# Designing a minibinder for an HscB homolog

The binder covered a mostly helical surface of a co-chaperone HscB homolog from Neisseriales, where hydrophobic side chains lay beside charged ones and a neighboring loop. All structures and outcomes here were computed, and none was measured.

Target: MDKLLKLNFFELFSIEPIFNINLEQIQNNMRELQKQYHPDKYSNQAIEVANQSLILSSYINEAYRTLASPLLRALYLLKLRGVEIDLVHETKFSHAFLLEQIEVREAIDEARDNQDFDQLLAIENKLQAKEQKLVQQVDELFTNDKLELIIEPIKQLSFYVKLQQLVASSIAEI

Starting binder, 81 residues: SPNVGDYPLVRYFLADDPEEKEEILEEFFEVLFGNDEEFDEEGFEEIYEEVLSVFDDPKLREYIEEVFEELYEAFKEKLGQ

A model of the two together, with the target as the first chain:
């Protein structure tokens, strides 16, 4: 169990450290690891071994969550390459991007306040399309090793992920 | 042209919930006006016009005007004390 905690997330799942990964393969590999190292198999052992199994299970879940998210996967890949992006202090936005963000947030708020489910679904679909375009752009930049150009689309992707979360929570609320 | 990302306005517009927006607006007020012991309406207007000069999109300026209307109400309360 100690050896697995020293592996990076791609190594843990026995996959190549690339952006374009097979999510079904990662899900299967996660299930295999959980089957082998499930805390229930170690509940009757010494407390140190039982605690290690809980830590490893949490690590496997974190690895899956990170690699299953295109945003978190991209950030993790960059970290492995020695590149840290400070999304909090990356503040330069075009006026068009800023205006779009404002208008979408207001449209979500209005649709939620009016309990307009159809409008919330329409907004969600538009955001999914924009997110998919940004993910494709990020994929192309990783594939062509253009890491100097990758900060801007990752920054934009982070804000569309936030909008997706806002619209999802708004749908759940009505 | 100035970097619009350096203004708390960008943080305000991109915040997700009303409580966060209110906190950012309070920070923005303190940054703009908190150090001026004798602050008046002319000073407020000069700051407002300076902020507007950074943004040339008419629709974006409308949103900024709404923010400054809230800041102005807070400013009036400070003067009334």
């Amino acid at each position: 169990m100690d050896k697995l905690l020293k592996l990076n997330f791609f190594e843990l799942f026995s996959i190549e450290p690339i952006f374009n990964i097979n999510l079904e393969q990662i899900q299967n590999n996660m299930r295999e690891l959980q089957k082998q190292y499930h805390p229930d198999k170690y509940s009757n052992q010494a407390i140190e071994v039982a605690n290690q199994s809980l830590i490893l299970s949490s690590y496997i879940n974190e690895a899956y969550r990170t690699l299953a998210s295109p945003l978190l996967r991209a950030l993790y890949l960059l970290k492995l390459r020695g590149v840290e992006i400070d999304l909090v202090h990356e503040t330069k936005f075009s006026h068009a991007f800023l205006l779009e963000q404002i208008e979408v947030r207001e449209a979500i708020d209005e649709a939620r306040d009016n309990q307009d489910f159809d409008q919330l679904l329409a907004i969600e679909n538009k955001l999914q399309a924009k997110e998919q375009k940004l993910v494709q752009q990020v994929d192309e930049l990783f594939t062509n090793d253009k890491l100097e150009l990758i900060i801007e689309p990752i920054k934009q992707l982070s804000f569309y992920v936030k909008l997706q979360q806002l619209v999802a929570s708004s749908i759940a609320e009505i | 042209s100035p970097n619009v990302g350096d203004y708390p306005l960008v943080r305000y517009f991109l915040a997700d919930d009303p409580e966060e927006k209110e906190e950012i607006l309070e920070e923005f007020f303190e940054v703009l006006f908190g150090n001026d012991e004798e602050f008046d309406e002319e000073g407020f207007e000069e700051i407002y016009e300076e902020v507007l000069s950074v943004f040339d999109d008419p629709k974006l300026r409308e949103y900024i005007e709404e923010v400054f209307e809230e800041l102005y109400e807070a400013f009036k309360e400070k003067l009334g004390q």

Substitutions were made in the binder, and each trial was compared with the running best, initially this starting design.

## Trial 1

Phenylalanine replaced Tyr7, and isoleucine replaced both Val10 and Leu60. Tyr7 had no steady contact, Val10 touched the target's Phe93 and Leu98, and Leu60 its His95 and Leu98. With these substitutions, the predicted complex was far weaker. The binder could not be placed reliably, leaving the cause open.

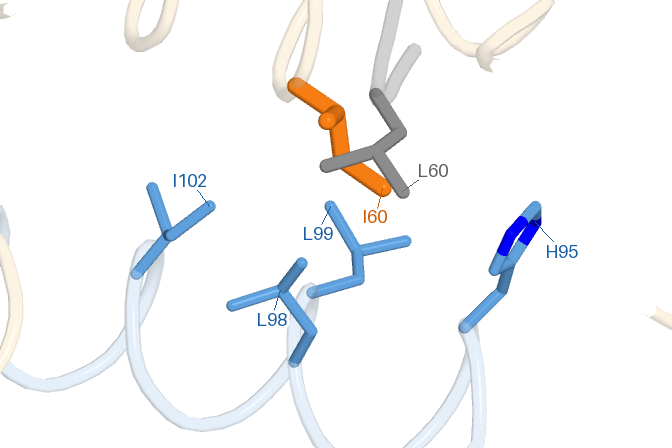
Isoleucine in place of Leu60 near His95 and Leu98, with the old side chain gray, the new one orange and target residues blue. In every panel, a dashed line is a polar contact in that particular model; some don't hold up in repeat predictions, and the text doesn't count them.

## Trial 2

Isoleucine again replaced Val10 and Leu60, both resting on the target's Leu98, while Tyr7 stayed. The predicted effect on binding was strongly unfavorable. Placement remained uncertain, and the loss evidently did not require changing Tyr7.

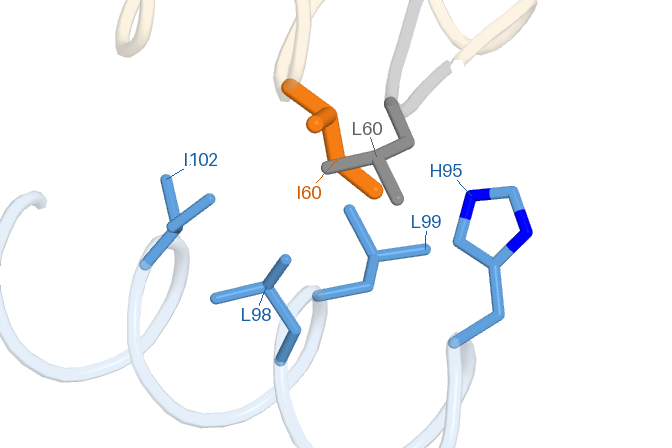
Isoleucine in place of Leu60, with target His95, Leu98, Leu99 and Ile102.

## Trial 3

Glutamine replaced Leu14 and Asp56, and methionine replaced Lys59. Leu14 had lain against the target's Phe93, Leu98, Gln101 and Phe159, Asp56 had grazed His95, and Lys59 had formed a salt bridge with Glu103. Engineered into the running best, the trio greatly loosened predicted binding. No dependable arrangement emerged; losing both hydrophobic surface and a charge pair may have hurt.

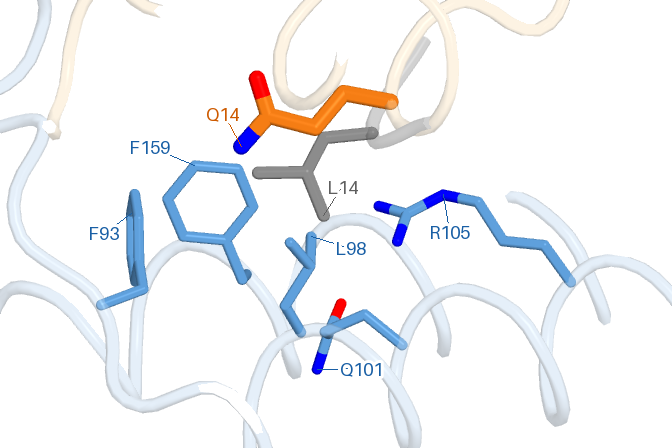
Glutamine in place of Leu14, overlaid on the earlier pose near target Phe93, Leu98 and Phe159.

## Trial 4

Alanine replaced Gly5, whose backbone hydrogen-bonded to the target's Thr91, and phenylalanine replaced Leu14, beside the target's Phe93 and Phe159. The modelled complex was weaker. Its geometry was unresolved, so crowding by the ring was only a possibility.

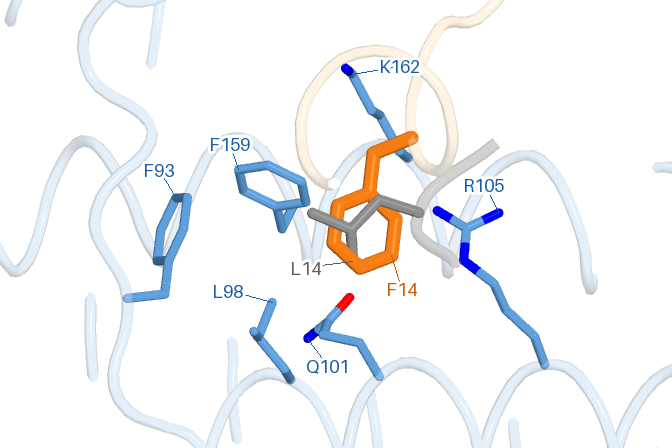
Phenylalanine in place of Leu14, with target Phe93, Gln101 and Phe159.

## Trial 5

Isoleucine replaced Leu14, and tryptophan replaced Lys59 and Leu60. The old residues had covered the target's Phe93, Leu99 and His95, respectively, among others. The effect on computed binding was very unfavorable. There was no trustworthy docking, and adjacent tryptophans may have been hard to accommodate.

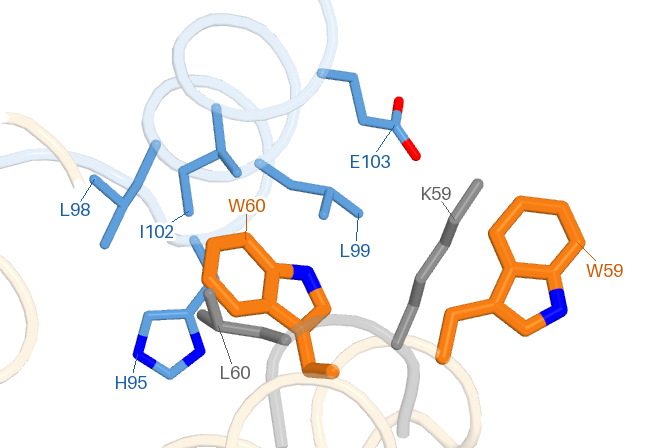
Tryptophans in place of Lys59 and Leu60, overlaid on the earlier pose near target His95, Leu98 and Leu99.

## Trial 6

Leucine replaced Asp56, at the fringe of the target's His95, and phenylalanine replaced Leu60, against His95 and Leu98. The pair sharply loosened predicted binding. The binder found no clear position, but added hydrophobic bulk here was apparently not enough.

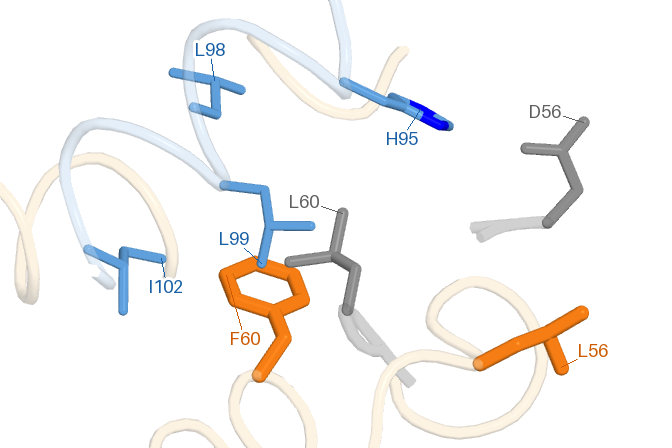
Phenylalanine in place of Leu60 and leucine in place of Asp56, near target His95 and Leu98.

## Trial 7

Methionine replaced Leu14, beside the target's Phe159, and arginine replaced Tyr63, which had touched its Leu99 and Ile102 and hydrogen-bonded to Glu106. The predicted complex was weaker, with an uncertain binding mode. Arginine could in principle pair with Glu106, but perhaps could not reproduce the ring's packing.

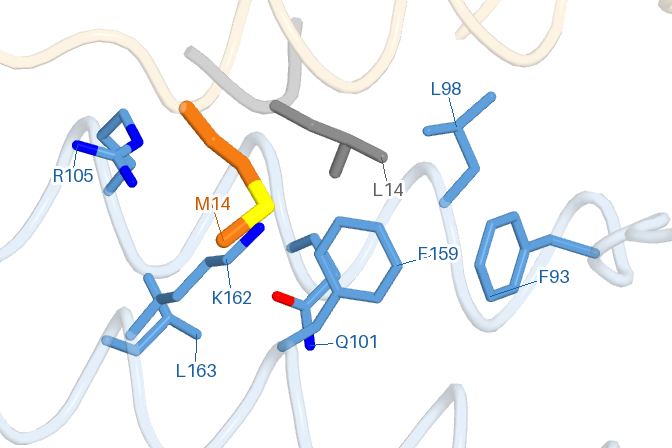
Methionine in place of Leu14, with target Phe93, Gln101 and Phe159.

## Trial 8

Aspartate replaced Gly5, by the target's Thr91, and tyrosine replaced Phe55, which leaned on its His95. The expected effect on binding was unfavorable. Without a reliable structure, neither substitution could be singled out.

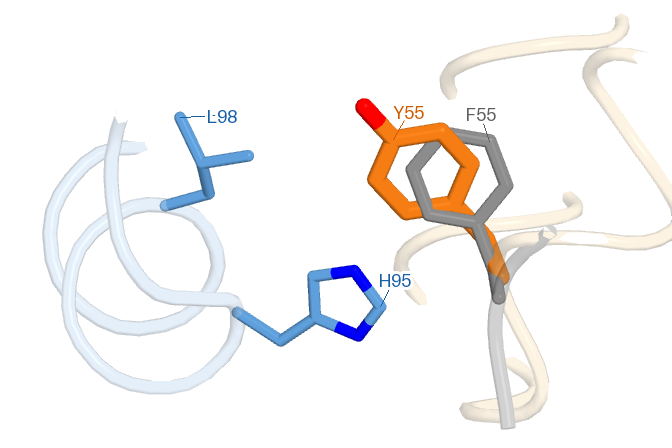
Tyrosine in place of Phe55, with target His95 and Leu98.

## Trial 9

Methionine replaced Leu60 and asparagine replaced Tyr63, residues that together had spanned the target's helix from His95 to Glu106. These substitutions greatly loosened modelled binding. The placement was doubtful; like arginine, asparagine lacked a ring to cover the target's Leu99 and Ile102, which may have mattered.

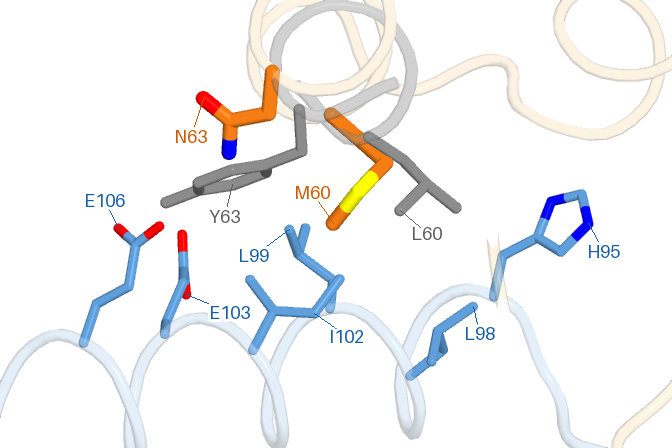
Methionine in place of Leu60 and asparagine in place of Tyr63, overlaid on the earlier pose near target Leu98, Ile102 and Glu106.

## Trial 10

Isoleucine replaced Lys59, the partner of the target's Glu103, and alanine replaced Leu60, against its His95 and Leu98. The computed complex was much weaker and had no settled orientation. Smaller residues had now fared as poorly as larger ones at position 60, suggesting a need for leucine's shape, though it was never changed alone.

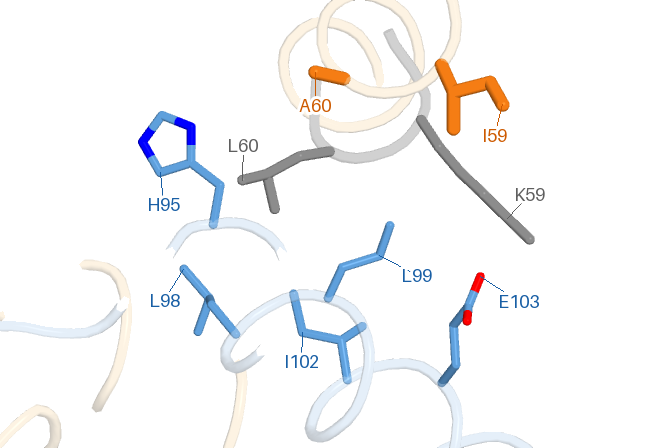
Isoleucine in place of Lys59 and alanine in place of Leu60, overlaid on the earlier pose near target Leu98, Leu99 and Glu103.

## Trial 11

Tyrosine replaced both Asn3, against the target's Lys92, and Phe55, against its His95. The predicted effect on binding was favorable, and this became the running best.

The binder shifted. Tyr3 only brushed Lys92, while Tyr55 reached Leu98 as well as His95. The binder's Asp6 now met the target's Phe93 and Leu98 and hydrogen-bonded to the Phe93 backbone. Meanwhile, binder Phe13 and Leu14 left Leu98, and Leu14 also left Phe93. Since Tyr55 had also appeared in trial 8, the gain may have reflected this reseating more than the tyrosine itself.

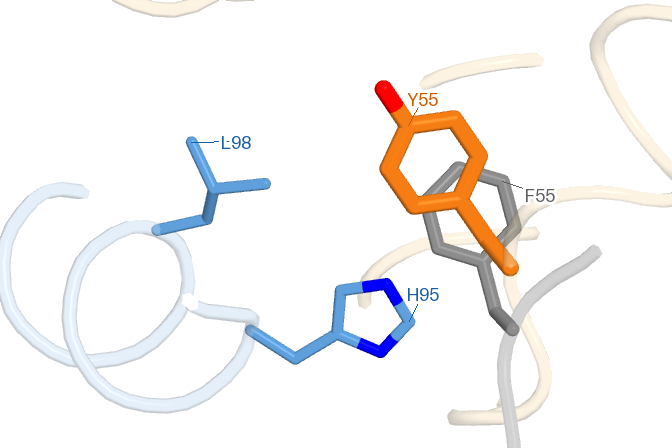
Tyrosine in place of Phe55, beside target His95 and Leu98.

## Trial 12

Isoleucine replaced Val10, Phe13 and Leu60. Val10 had touched the target's Gln101 and Phe159, Phe13 its Ile102, and Leu60 its His95, Leu98 and Leu99. Built into the running best, the set loosened predicted binding.

Ile10 added Phe93, Phe97 and Leu98, Ile13 retained Ile102, and Ile60 traded His95 for Ile102. The binder's Tyr63 lost its hydrogen bond to Glu106, and its Asp6 left Leu98. Disturbances elsewhere may have outweighed Ile10's broader reach.

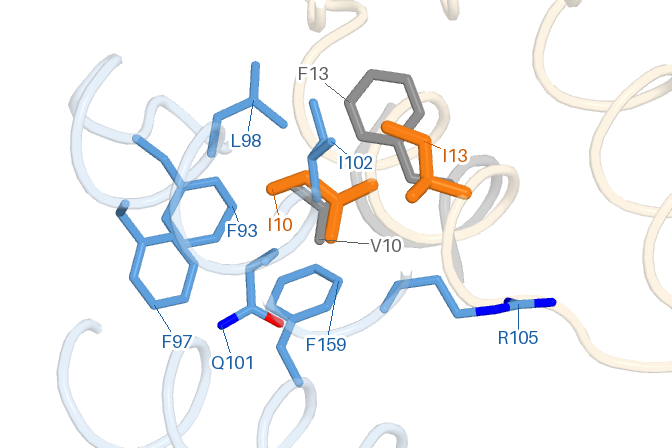
Isoleucines in place of Val10 and Phe13, with target Phe93, Phe97, Ile102 and Phe159.

## Trial 13

Isoleucine replaced Val10 and Arg11, both touching the target's Phe159, and alanine replaced Ile24, which had no steady contact. The modelled complex was tighter, and all three were carried forward.

Ile10 again extended to Phe93, Phe97 and Leu98, Ile11 stayed on Phe159, and Ala24 remained off the interface. The binder's Tyr7 exchanged the target's Lys155 for Val88, though its Leu14 left Phe159. Isoleucine's extra carbon plausibly filled the hydrophobic cluster better, this time with Phe13 and Leu60 intact, but its contribution was not isolated.

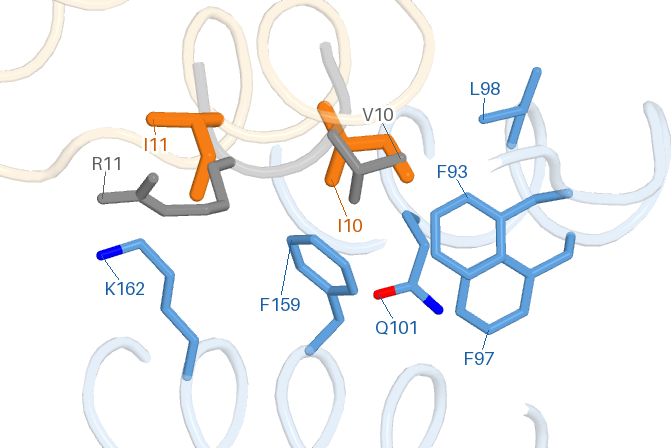
Isoleucines in place of Val10 and Arg11, with target Phe93, Phe97, Leu98 and Phe159.

## Trial 14

Leucine replaced Tyr7, by now against the target's Leu87, Val88, Thr91 and Phe159, and valine replaced Asp57, which skimmed its Leu99. The effect on predicted binding was strongly unfavorable. Leu7 kept only Val88 and Phe159, and Val57 stayed peripheral. Leucine was probably too short to span the target's loop.

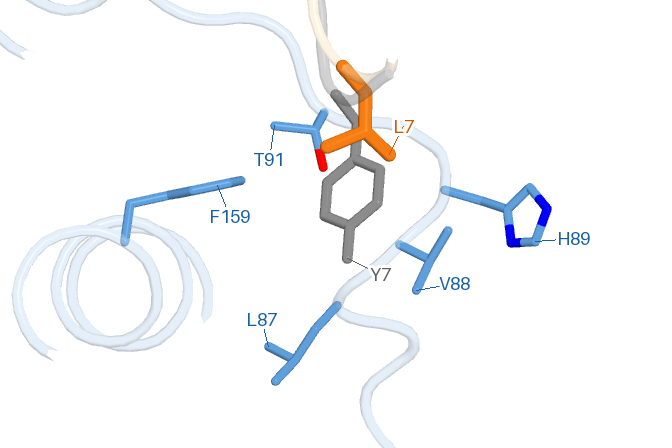
Leucine in place of Tyr7, with target Leu87, Val88, Thr91 and Phe159.

## Trial 15

Serine replaced Tyr7 at that same loop, and glutamate replaced Asp56, which now hydrogen-bonded to the target's His95. Together they greatly loosened computed binding. Ser7 scarcely reached the loop, Glu56 lost steady contact, and binder Asp6 lost its bond to the Phe93 backbone. A new salt bridge from binder Asp16 to Arg105 apparently could not compensate.

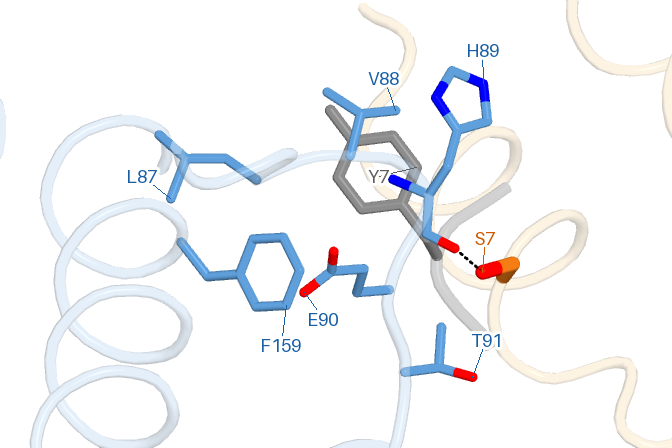
Serine in place of Tyr7, with target Leu87, Val88, Thr91 and Phe159.

## Trial 16

Threonine replaced Phe13, against the target's Ile102, and glutamate replaced Ala15, whose backbone hydrogen-bonded to its Arg105. The predicted complex was far weaker.

Thr13 lost Ile102, and binder Tyr63 left Leu99. Salt bridges formed from binder Glu15, Asp16 and Lys59 to target Lys162, Arg105 and Glu106, respectively. Such charge pairs, competing with water, likely could not repay the lost packing.

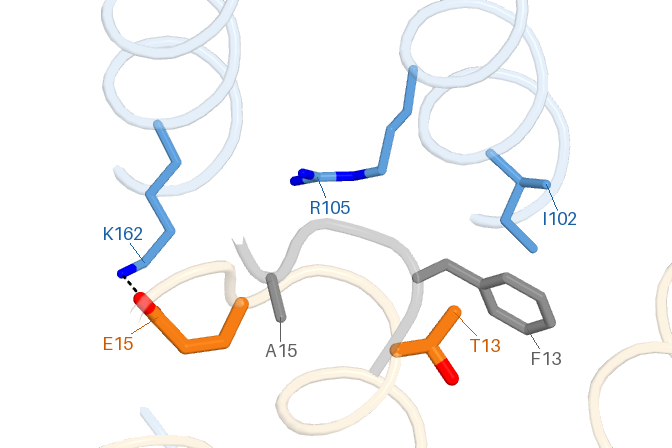
Threonine in place of Phe13 and glutamate in place of Ala15, with target Ile102, Arg105 and Lys162.

## Trial 17

Alanine replaced both Gly5, now without steady contact, and Ile11, against the target's Phe159. The expected effect on binding was favorable, giving a new running best.

Ala5 made no steady contact and Ala11 only grazed Phe159, but binder Leu14 regained Phe159 and Val4 met Lys92, while Tyr55 left His95. A smaller residue 11 may have made room for Leu14, or Ala5 may have stiffened its loop; the contacts did not settle it.

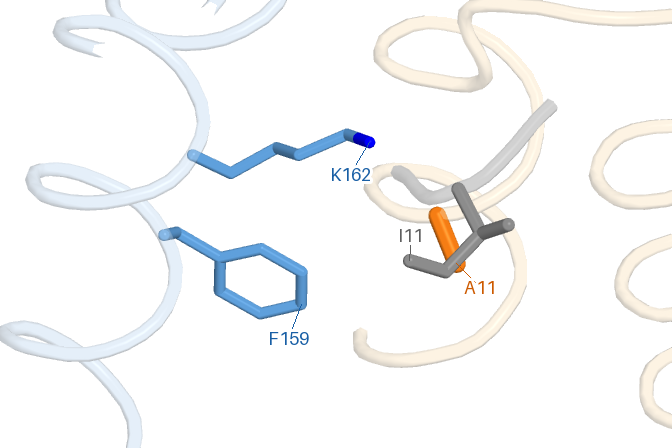
Alanine in place of Ile11, with target Phe159 and Lys162.

## Trial 18

Lysine replaced Leu14, nestled among the target's Gln101, Phe159, Lys162 and Leu163, and leucine replaced Asp16, against its Leu166. The pair greatly loosened predicted binding, and the binder could no longer be positioned reliably. A positive charge probably suited this hydrophobic spot poorly, especially beside the target's Arg105 and Lys162.

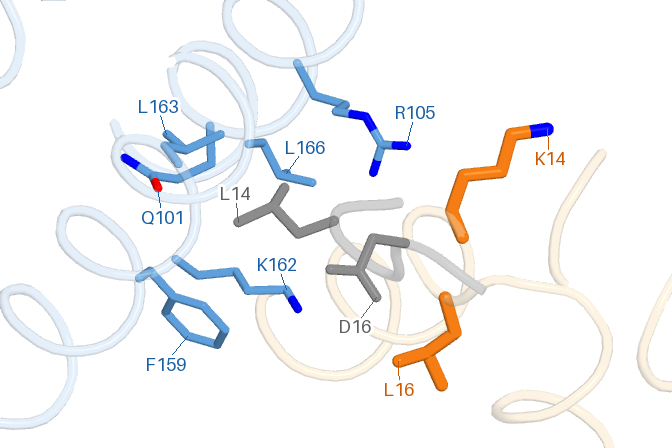
Lysine in place of Leu14 and leucine in place of Asp16, overlaid on the earlier pose near target Phe159, Lys162 and Leu166.

## What the target wanted

The design from trial 17 was the overall best, predicted to bind far better than the start, with a confidently modelled interface. Its new residues were Tyr3, Ala5, Ile10, Ala11, Ala24 and Tyr55.

Final binder: SPYVADYPLIAYFLADDPEEKEEALEEFFEVLFGNDEEFDEEGFEEIYEEVLSVYDDPKLREYIEEVFEELYEAFKEKLGQ

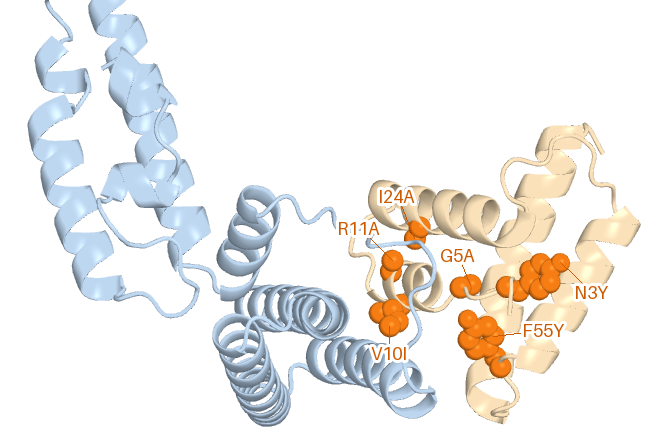
The final complex, with the target pale blue, the binder pale orange and side chains that differ from the start as orange spheres.

The predictions favored a binder whose first helix offered tyrosine at 7 to the target's Leu87 to Thr91 loop, isoleucine at 10 to its Phe93, Phe97, Leu98 and Phe159, phenylalanine at 13 to Ile102, and leucine at 14 to Phe159 and Leu163. Alanine sufficed at 11. Further along, they favored Tyr55 and Leu60 over the target's Leu98, and Tyr63 across Leu99 and Ile102. Hydrogen bonds supported this packing, from binder Asp6 to the Phe93 backbone, from Tyr63 to Glu106, and from the backbone of residues 13 to 15 to Arg105.

Although substitutions always came in groups, the predictions argued against shrinking the aromatics at 7, 13 and 63, replacing Leu14 or Leu60 even with similar residues, and trading hydrophobic fit for extra salt bridges.